# Tuning a nanobody against a PIN family toxin

The starting design is a nanobody that rests all three CDR loops and part of its framework against a largely helical face of a bacterial protein, the putative PIN family toxin of a toxin-antitoxin system. All structures and outcomes here are computed predictions, with nothing measured in a laboratory.

Target: MGSVKVRSVVIDTNVLVSALLFGGVPGKLIPLWKGRMIRPKASKEIIDEYLRVLAYPKLQLSEEEINFLLYYEILPYFEIVRIKEGPTLVVKDPSDDKFIRCAQAAGARIIISGDQHLLKLSPYLKIQILSPSDFLAQQERA

Starting nanobody: QVQLQESGGGLVQAGGSLRLSCAASGSTINDGLTGWYRQAPGKQREFVAISRVVSEFEAGSVKGRFTISRDNAKNTVYLQMNSLEPEDTAVYYCNVIEDWQIYWGQGTQVTVSA

Folding the sequences together gives this model.
Amino acid sequence: MGSVKVRSVVIDTNVLVSALLFGGVPGKLIPLWKGRMIRPKASKEIIDEYLRVLAYPKLQLSEEEINFLLYYEILPYFEIVRIKEGPTLVVKDPSDDKFIRCAQAAGARIIISGDQHLLKLSPYLKIQILSPSDFLAQQERA
Amino acid sequence: QVQLQESGGGLVQAGGSLRLSCAASGSTINDGLTGWYRQAPGKQREFVAISRVVSEFEAGSVKGRFTISRDNAKNTVYLQMNSLEPEDTAVYYCNVIEDWQIYWGQGTQVTVSA
Repeated sequence: MGSVKVRSVVIDTNVLVSALLFGGVPGKLIPLWKGRMIRPKASKEIIDEYLRVLAYPKLQLSEEEINFLLYYEILPYFEIVRIKEGPTLVVKDPSDDKFIRCAQAAGARIIISGDQHLLKLSPYLKIQILSPSDFLAQQERA
Repeated sequence: QVQLQESGGGLVQAGGSLRLSCAASGSTINDGLTGWYRQAPGKQREFVAISRVVSEFEAGSVKGRFTISRDNAKNTVYLQMNSLEPEDTAVYYCNVIEDWQIYWGQGTQVTVSA
């Protein structure tokens, strides 16, 4: 039996935080990356956003808890890539450019997102942009 | 709507053990982040332990003495407390985070006598 191809993915911030904190459908991604069945990719800019959102006061996470999530749940499984600056890609929400740039830099063909501005761009060149549920349905059939 | 009910608190002598339970209803705890916190009189609520699926982390002040665990089939989170000290006296709360909101239980009193 041949090896199963492991897909590289970029995970948007709300999906990442929902997976870690709330579970549910996004939470099903965590066994996949911990089991090395997908390869999450991030840039420094993406990691910085993850931390900023985890630090929102309404979530009431202590610094100790945020460090646990970063060093035990994220960094051991995520590959950090460098991105290059360029022209605005997502006109209606330029802050989302980082996910597309990261996918391009990492050679990842999938962005997992619930953001309608990103989802409407799919496909972006060779990159599919999928909701967590659509990605998981694809992953189960493969 | 999520509801949490802690149980298992009580009075125990120093060096003793207790096991706290946190039963959830109105939602499943799934693979989300859940935790135990405590609040002694006159102090702020402080972190004790958190669990994320097979990943557990206990605060340094209780590491080696307290262990968090979960039983997803029973929708319940546990805190095993060993080698209890009078300084562990507090109301213990569990929480879950769902849909960008944090939900707390009513708390269970743990009192450790010298």

Numbering is sequential along each chain and follows no antibody scheme. CDR1 and CDR3 meet a hydrophobic patch around the target's Leu21 and Phe22. CDR2 and the framework residues Tyr37 and Phe47 lie along the target helix bearing Glu64, Glu65, Phe68 and Glu73. Each trial mutates the reference, meaning the best design so far, and only an improvement replaces it.

## Trial 1: E56T and I97V

Glu56 in CDR2 grazes the target's Phe68, while Ile97 in CDR3 rests on its Leu21 and Phe22. With E56T and I97V in place, the nanobody is predicted to bind far more loosely. The variant cannot be placed reliably, so no contacts explain the loss, and the starting design remains the reference.

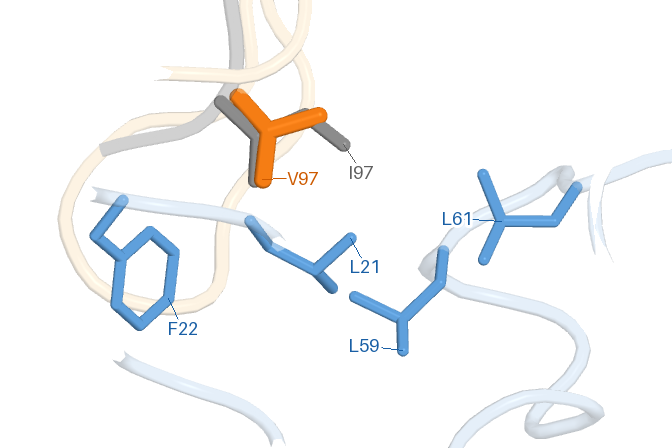
I97V beside target Leu21, Phe22, Leu59 and Leu61, with the old side chain gray, the new one orange and target residues blue. In every panel, a dashed line is a polar contact in that particular model; some don't hold up in repeat predictions, and the text doesn't count them.

## Trial 2: I97V and Q101E

Ile97, against target Leu21 and Phe22, is again shortened, while Gln101 in CDR3, which has no steady contact, becomes glutamate. The variant's predicted affinity sinks far below the reference. No dependable binding geometry emerges. Valine is common to both losses, but neither trial separates it from its partner.

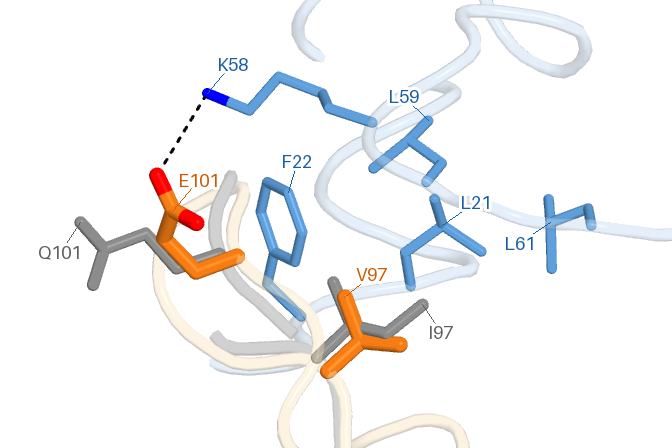
I97V and Q101E near target Leu21, Phe22, Lys58, Leu59 and Leu61.

## Trial 3: G32N and R52K

Gly32 in CDR1 skims the target from Leu20 to Gly23. Arg52 in CDR2 hydrogen-bonds to the backbone of target Ala19 and Leu20 and lies against Ile30. For G32N with R52K, modelled binding gets worse. The complex is too uncertain to show which mutation is responsible.

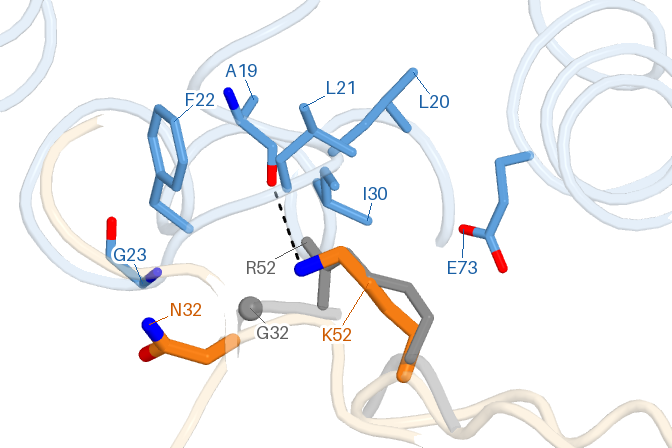
R52K and G32N with target Ala19 through Gly23, Ile30 and Glu73.

## Trial 4: S55N and D99Y

Ser55 in CDR2 hydrogen-bonds to target Lys34 and Glu73 and touches Phe68; Asp99 in CDR3 just reaches target Phe22. Once both are enlarged, the nanobody is expected to bind far more loosely. Crowding is conceivable, but there is no trustworthy structure in which to check.

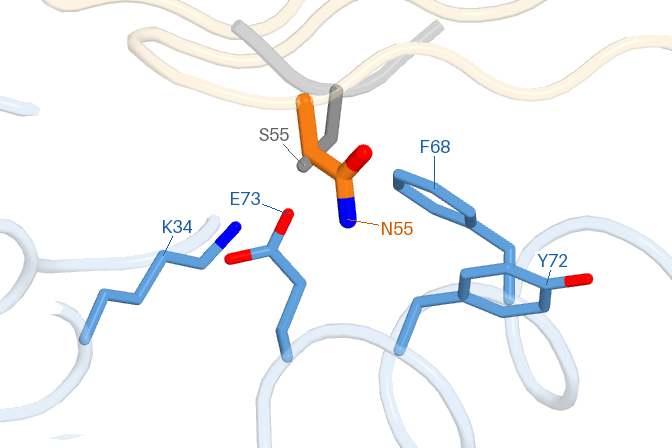
S55N among target Lys34, Phe68, Tyr72 and Glu73.

## Trial 5: I97M and W100Y

Ile97 covers target Leu21 and Phe22, and Trp100 in CDR3 nestles among target Asn14, Val17, Phe22, Val53, Lys58 and Leu59. The variant's computed affinity stays about level with the reference, so neither mutation is kept.

Tyr100 retains target Phe22 and hydrogen-bonds to Ser18 but gives up the other contacts. Met97 extends to target Leu61, and the binder's Ile102 picks up target Leu59. These gains may offset the smaller ring.

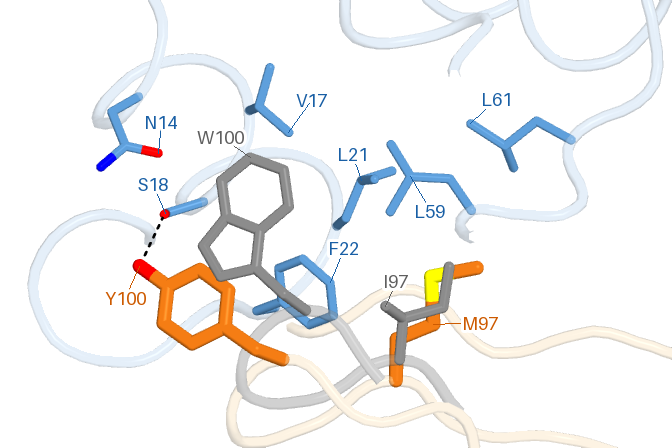
W100Y and I97M with target Asn14, Val17, Ser18, Leu21, Phe22, Leu59 and Leu61.

## Trial 6: I97V and I102K

Ile97 sits on target Leu21 and Phe22, while Ile102, further along CDR3, touches only target Gln60. For I97V with I102K, predicted binding gets better, and this variant becomes the reference.

Val97 keeps both hydrophobic partners. Lys102 forms a salt bridge with target Glu65, a hydrogen bond to the Gln60 backbone and a backbone-to-backbone bond with Lys58. The binder's Tyr37 and Gln101 also gain contacts. Lysine, which brings a positive charge to an acidic surface, is the likelier source of the gain given valine's earlier showing, though it is not tested alone.

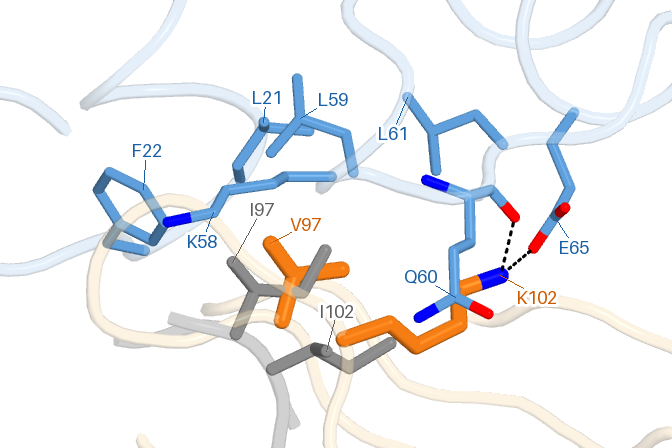
I102K and I97V with target Leu21, Phe22, Lys58 through Leu61, and Glu65.

## Trial 7: S55A and F57Y

Ser55 bonds to target Lys34 and Glu73, and both it and its CDR2 neighbor Phe57 lean on target Phe68. With S55A and F57Y in place, the nanobody is predicted to bind much as before, and the reference stands.

Ala55 loses both hydrogen bonds, while Tyr57 gains one to target Glu64. Removing one hydroxyl and adding another may roughly cancel.

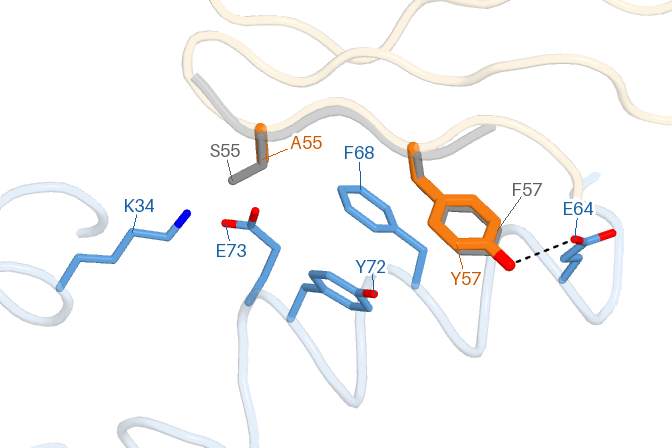
F57Y and S55A with target Lys34, Glu64, Phe68, Tyr72 and Glu73.

## Trial 8: G32S and R52K

Gly32 brushes target Leu21 and Phe22. In this reference, Arg52 touches target Leu20 and Ile30 and forms a salt bridge with Glu73. The variant's predicted affinity stays about level, and it is set aside.

Ser32 remains peripheral. Lys52 bonds to the backbone of target Ala19 and Leu20 and lies against Phe68 and Glu73. Another long, positive side chain apparently can serve here, so the loss in trial 3 may reflect Asn32 or the earlier background.

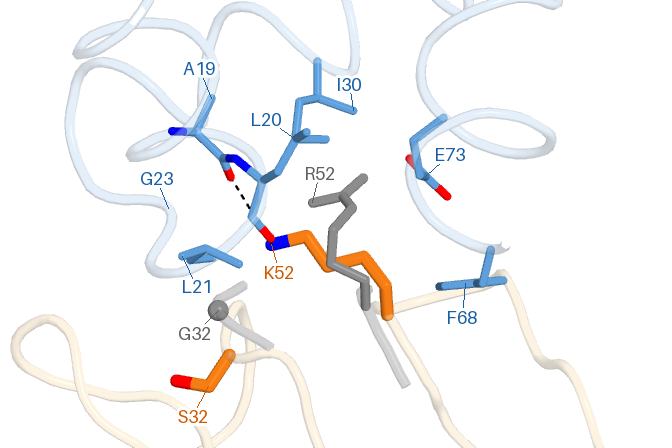
R52K and G32S near target Ala19, Leu20, Leu21, Phe68 and Glu73.

## Trial 9: E56T and F57Y

Glu56 only brushes target Phe68, whereas Phe57 rests against it. For E56T with F57Y, computed binding improves, and both mutations enter the reference.

Thr56 stays marginal, but Tyr57 spans target Phe68 and Tyr72, and the binder's Arg52 also reaches Phe68. Broader aromatic contact and less negative charge beside an acidic helix may both help. Each mutation has appeared before in a pair that brought no gain, so the benefit seems to depend on context.

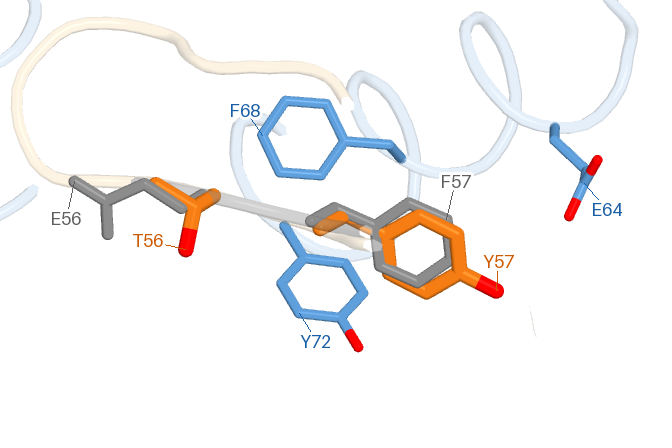
F57Y and E56T beside target Glu64, Phe68 and Tyr72.

## Trial 10: N30G and L33A

In CDR1, Asn30 has no steady contact, while Leu33 touches target Leu21 and Leu69 and shares a backbone hydrogen bond with Leu21. Once both are trimmed, the nanobody is predicted to bind more tightly, giving a new reference.

Ala33 keeps the bond and the contact with target Leu21. The binder's Asp31 now meets target Gly23 and bonds to the Gly24 backbone, although Ile50 and Arg52 in CDR2 lose some packing. Smaller residues may let CDR1 settle against this glycine-rich target loop.

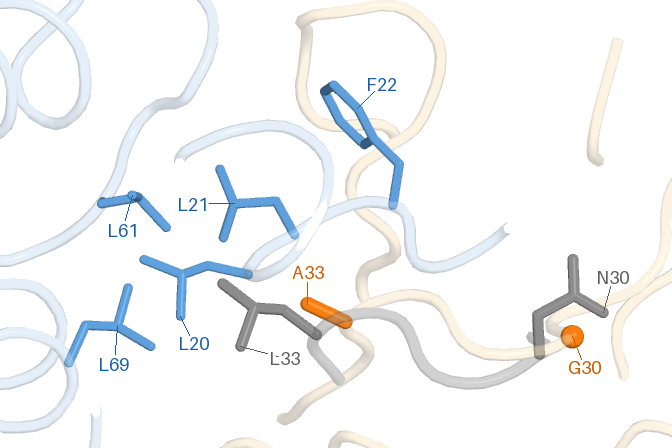
L33A and N30G with target Leu20, Leu21, Phe22, Leu61 and Leu69.

## Trial 11: A33N and R52S

Ala33 sits on target Leu21. Arg52 now bonds to the target's Leu20 backbone, lies along Leu69 and pairs with Glu73, despite the like charge of Lys34 nearby. The variant's predicted affinity falls far below the reference.

Asn33 preserves alanine's contacts, but Ser52 scarcely reaches target Leu20. Losing arginine's reach and charge is the likelier cause, though a polar asparagine beside leucine may contribute.

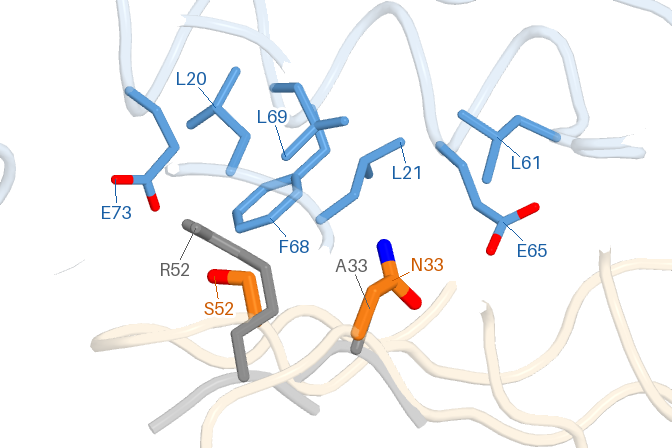
R52S and A33N near target Leu20, Leu21, Leu69 and Glu73.

## Trial 12: W100N and K102W

Trp100 fills the space among target Asn14, Val17, Phe22, Val53 and Leu59, while Lys102 links target Lys58, Gln60 and Glu65. For W100N with K102W, modelled binding gets far worse. No reliable complex results, but the pair removes a large hydrophobic ring from one site and a charge from the other, and either could matter.

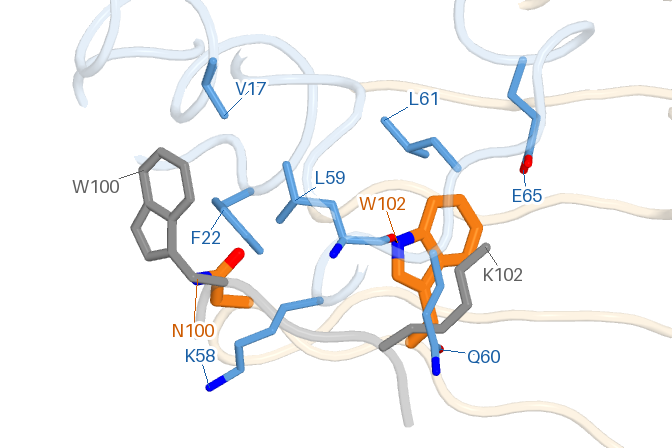
W100N and K102W near target Val17, Phe22, Lys58 through Leu61, and Glu65.

## Trial 13: V97L and K102S

Val97 touches target Leu21 and Phe22, and Lys102 supplies the salt bridge to target Glu65. With V97L and K102S in place, the nanobody is expected to bind far more loosely.

Leu97 keeps its partners and adds target Leu59. Ser102 retains the backbone bond with target Lys58 but loses the salt bridge and the bond to Gln60. This suggests that lysine's charged tip matters, although leucine's bulk could also be a cost.

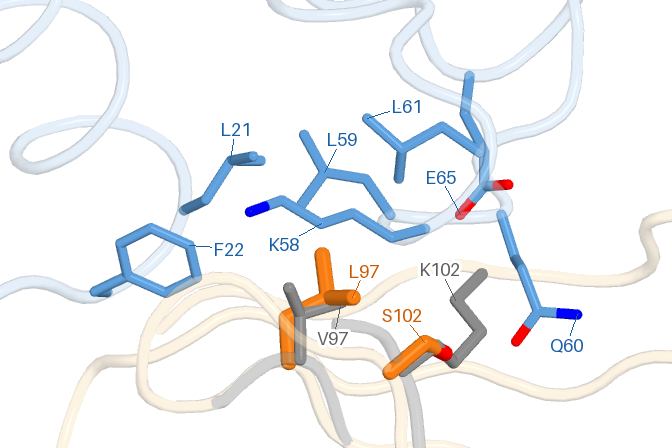
K102S and V97L with target Leu21, Phe22, Lys58 through Leu61, and Glu65.

## Trial 14: R52Y and K102R

Arg52 and Lys102 pair with target Glu73 and Glu65, respectively. The variant's computed affinity sinks below the reference.

Arg102 keeps the salt bridge and backbone bonds. Tyr52 lies against target Leu21, Phe68 and Leu69 but makes neither of arginine's polar links, to Glu73 and Leu20. That exchange may explain the decline, along with contacts lost by the binder's Asp31, Tyr37 and Trp100.

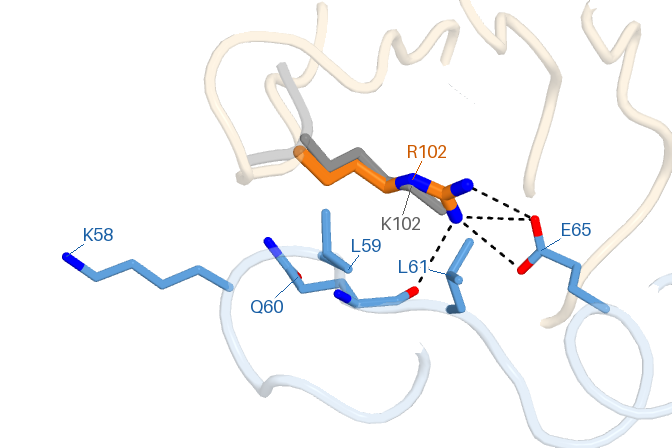
K102R beside target Lys58 through Leu61 and Glu65.

## Trial 15: W100I and K102M

Trp100, beside target Val17 and Phe22, and Lys102, paired with target Glu65, both become nonpolar chains. Here predicted binding gets far worse, and the variant's placement is uncertain. Hydrophobicity alone seems unable to replace the broad ring, the charge, or both.

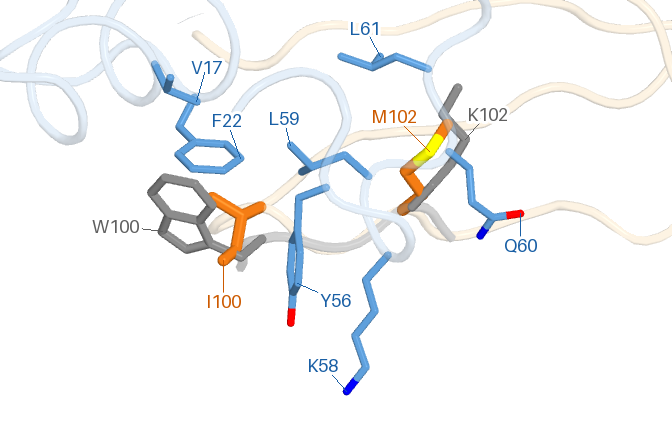
W100I and K102M laid onto the earlier design's pose, near target Val17, Phe22, Tyr56 and Lys58 through Leu61.

## Trial 16: Y57G and V97T

In the current reference, Tyr57 bonds to target Glu64 and rests on Phe68; Val97 covers target Leu21 and Phe22. Once both are replaced, the nanobody is predicted to bind far more loosely.

Gly57 loses target Glu64 and hardly meets Phe68, while Thr97 loses target Leu21. Removing a ring and putting a hydroxyl on a hydrophobic patch are both plausible costs, which new framework contacts apparently cannot repay.

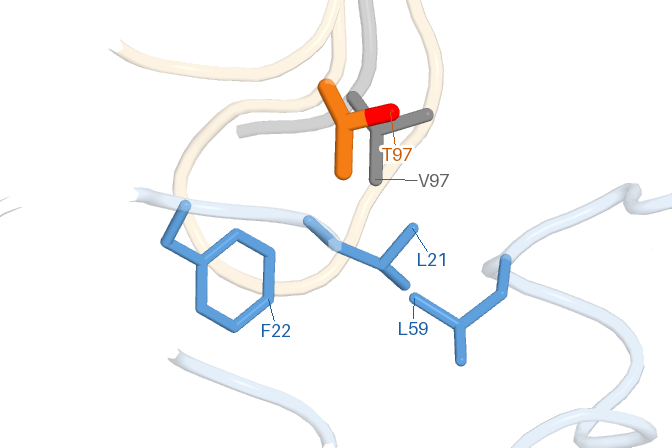
V97T beside target Leu21, Phe22 and Leu59.

## Trial 17: R52D and D99K

Both mutations reverse a charge: Arg52 pairs with target Glu73, and Asp99 grazes target Phe22. The variant's predicted affinity drops below the reference.

Lys99 remains peripheral, whereas Asp52 loses the bond to target Leu20 and puts a negative charge beside Glu73. Repulsion probably contributes, perhaps softened by added packing from the binder's Ile50, Val54 and Ser55.

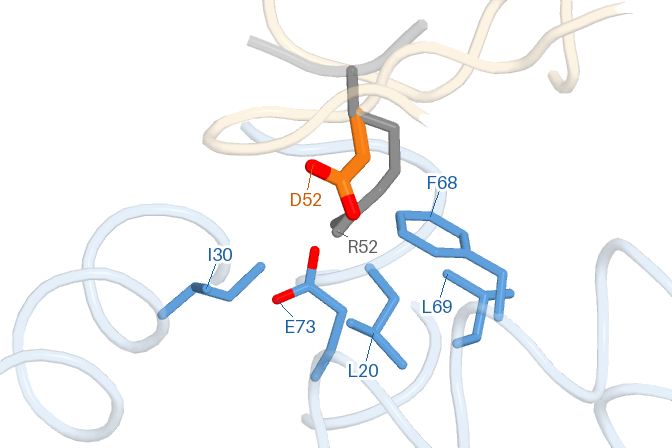
R52D with target Leu20, Ile30, Phe68, Leu69 and Glu73.

## Trial 18: I50H and Y57I

Ile50 and Tyr57 in CDR2 both rest on target Phe68, and the tyrosine also bonds to target Glu64. For I50H with Y57I, computed binding gets far worse. Disrupted packing around Phe68 is a reasonable guess, but no dependable structure confirms it.

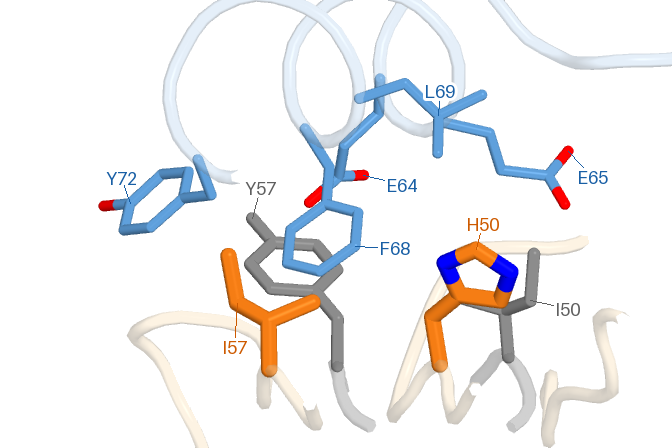
Y57I and I50H with target Glu64, Glu65, Phe68, Leu69 and Tyr72.

## The final design: N30G, L33A, E56T, F57Y, I97V and I102K

The best design is the reference from trial 10, which also carries the mutations from trials 6 and 9. It is predicted to bind far better than the start, and its interface is modelled with confidence.

Final nanobody: QVQLQESGGGLVQAGGSLRLSCAASGSTIGDGATGWYRQAPGKQREFVAISRVVSTYEAGSVKGRFTISRDNAKNTVYLQMNSLEPEDTAVYYCNVVEDWQKYWGQGTQVTVSA

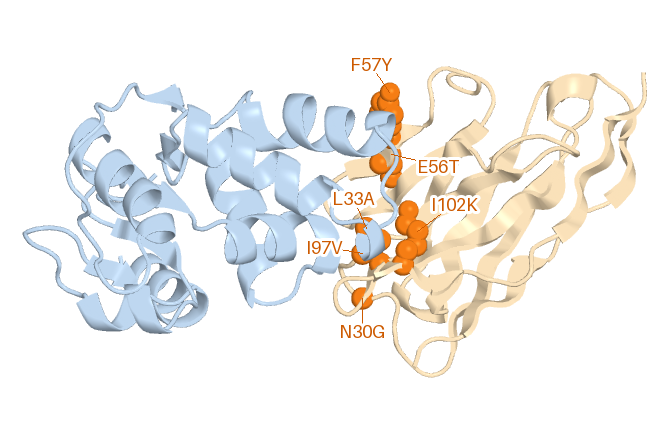
The final complex, with the target pale blue, the binder pale orange and side chains that differ from the start as orange spheres.

## What this target wants from a binder

Because every trial pairs two mutations, preferences at single positions are inferences. The predictions favor long, positive side chains at binder positions 52 and 102, where they can reach both target backbone and the acidic Glu73 and Glu65. Arg52 and Lys102 do this in the best design, and lysine appears tolerable at 52.

They also favor hydrophobic cover for two patches. Val97 and Trp100 cover the region around target Leu21 and Phe22, though valine fares well only alongside Lys102, and Met97 with Tyr100 matches the starting pair. Ile50 and an aromatic residue at 57 cover target Phe68. A compact CDR1 with Gly30 and Ala33 keeps the backbone bond to target Leu21, while the unmutated framework residues Tyr37 and Phe47 support the contact with target Glu65.

The predictions disfavor variants that remove the positive charge at 52 or 102, strip the ring from 57 or 100, or put polar side chains at 50 or 97.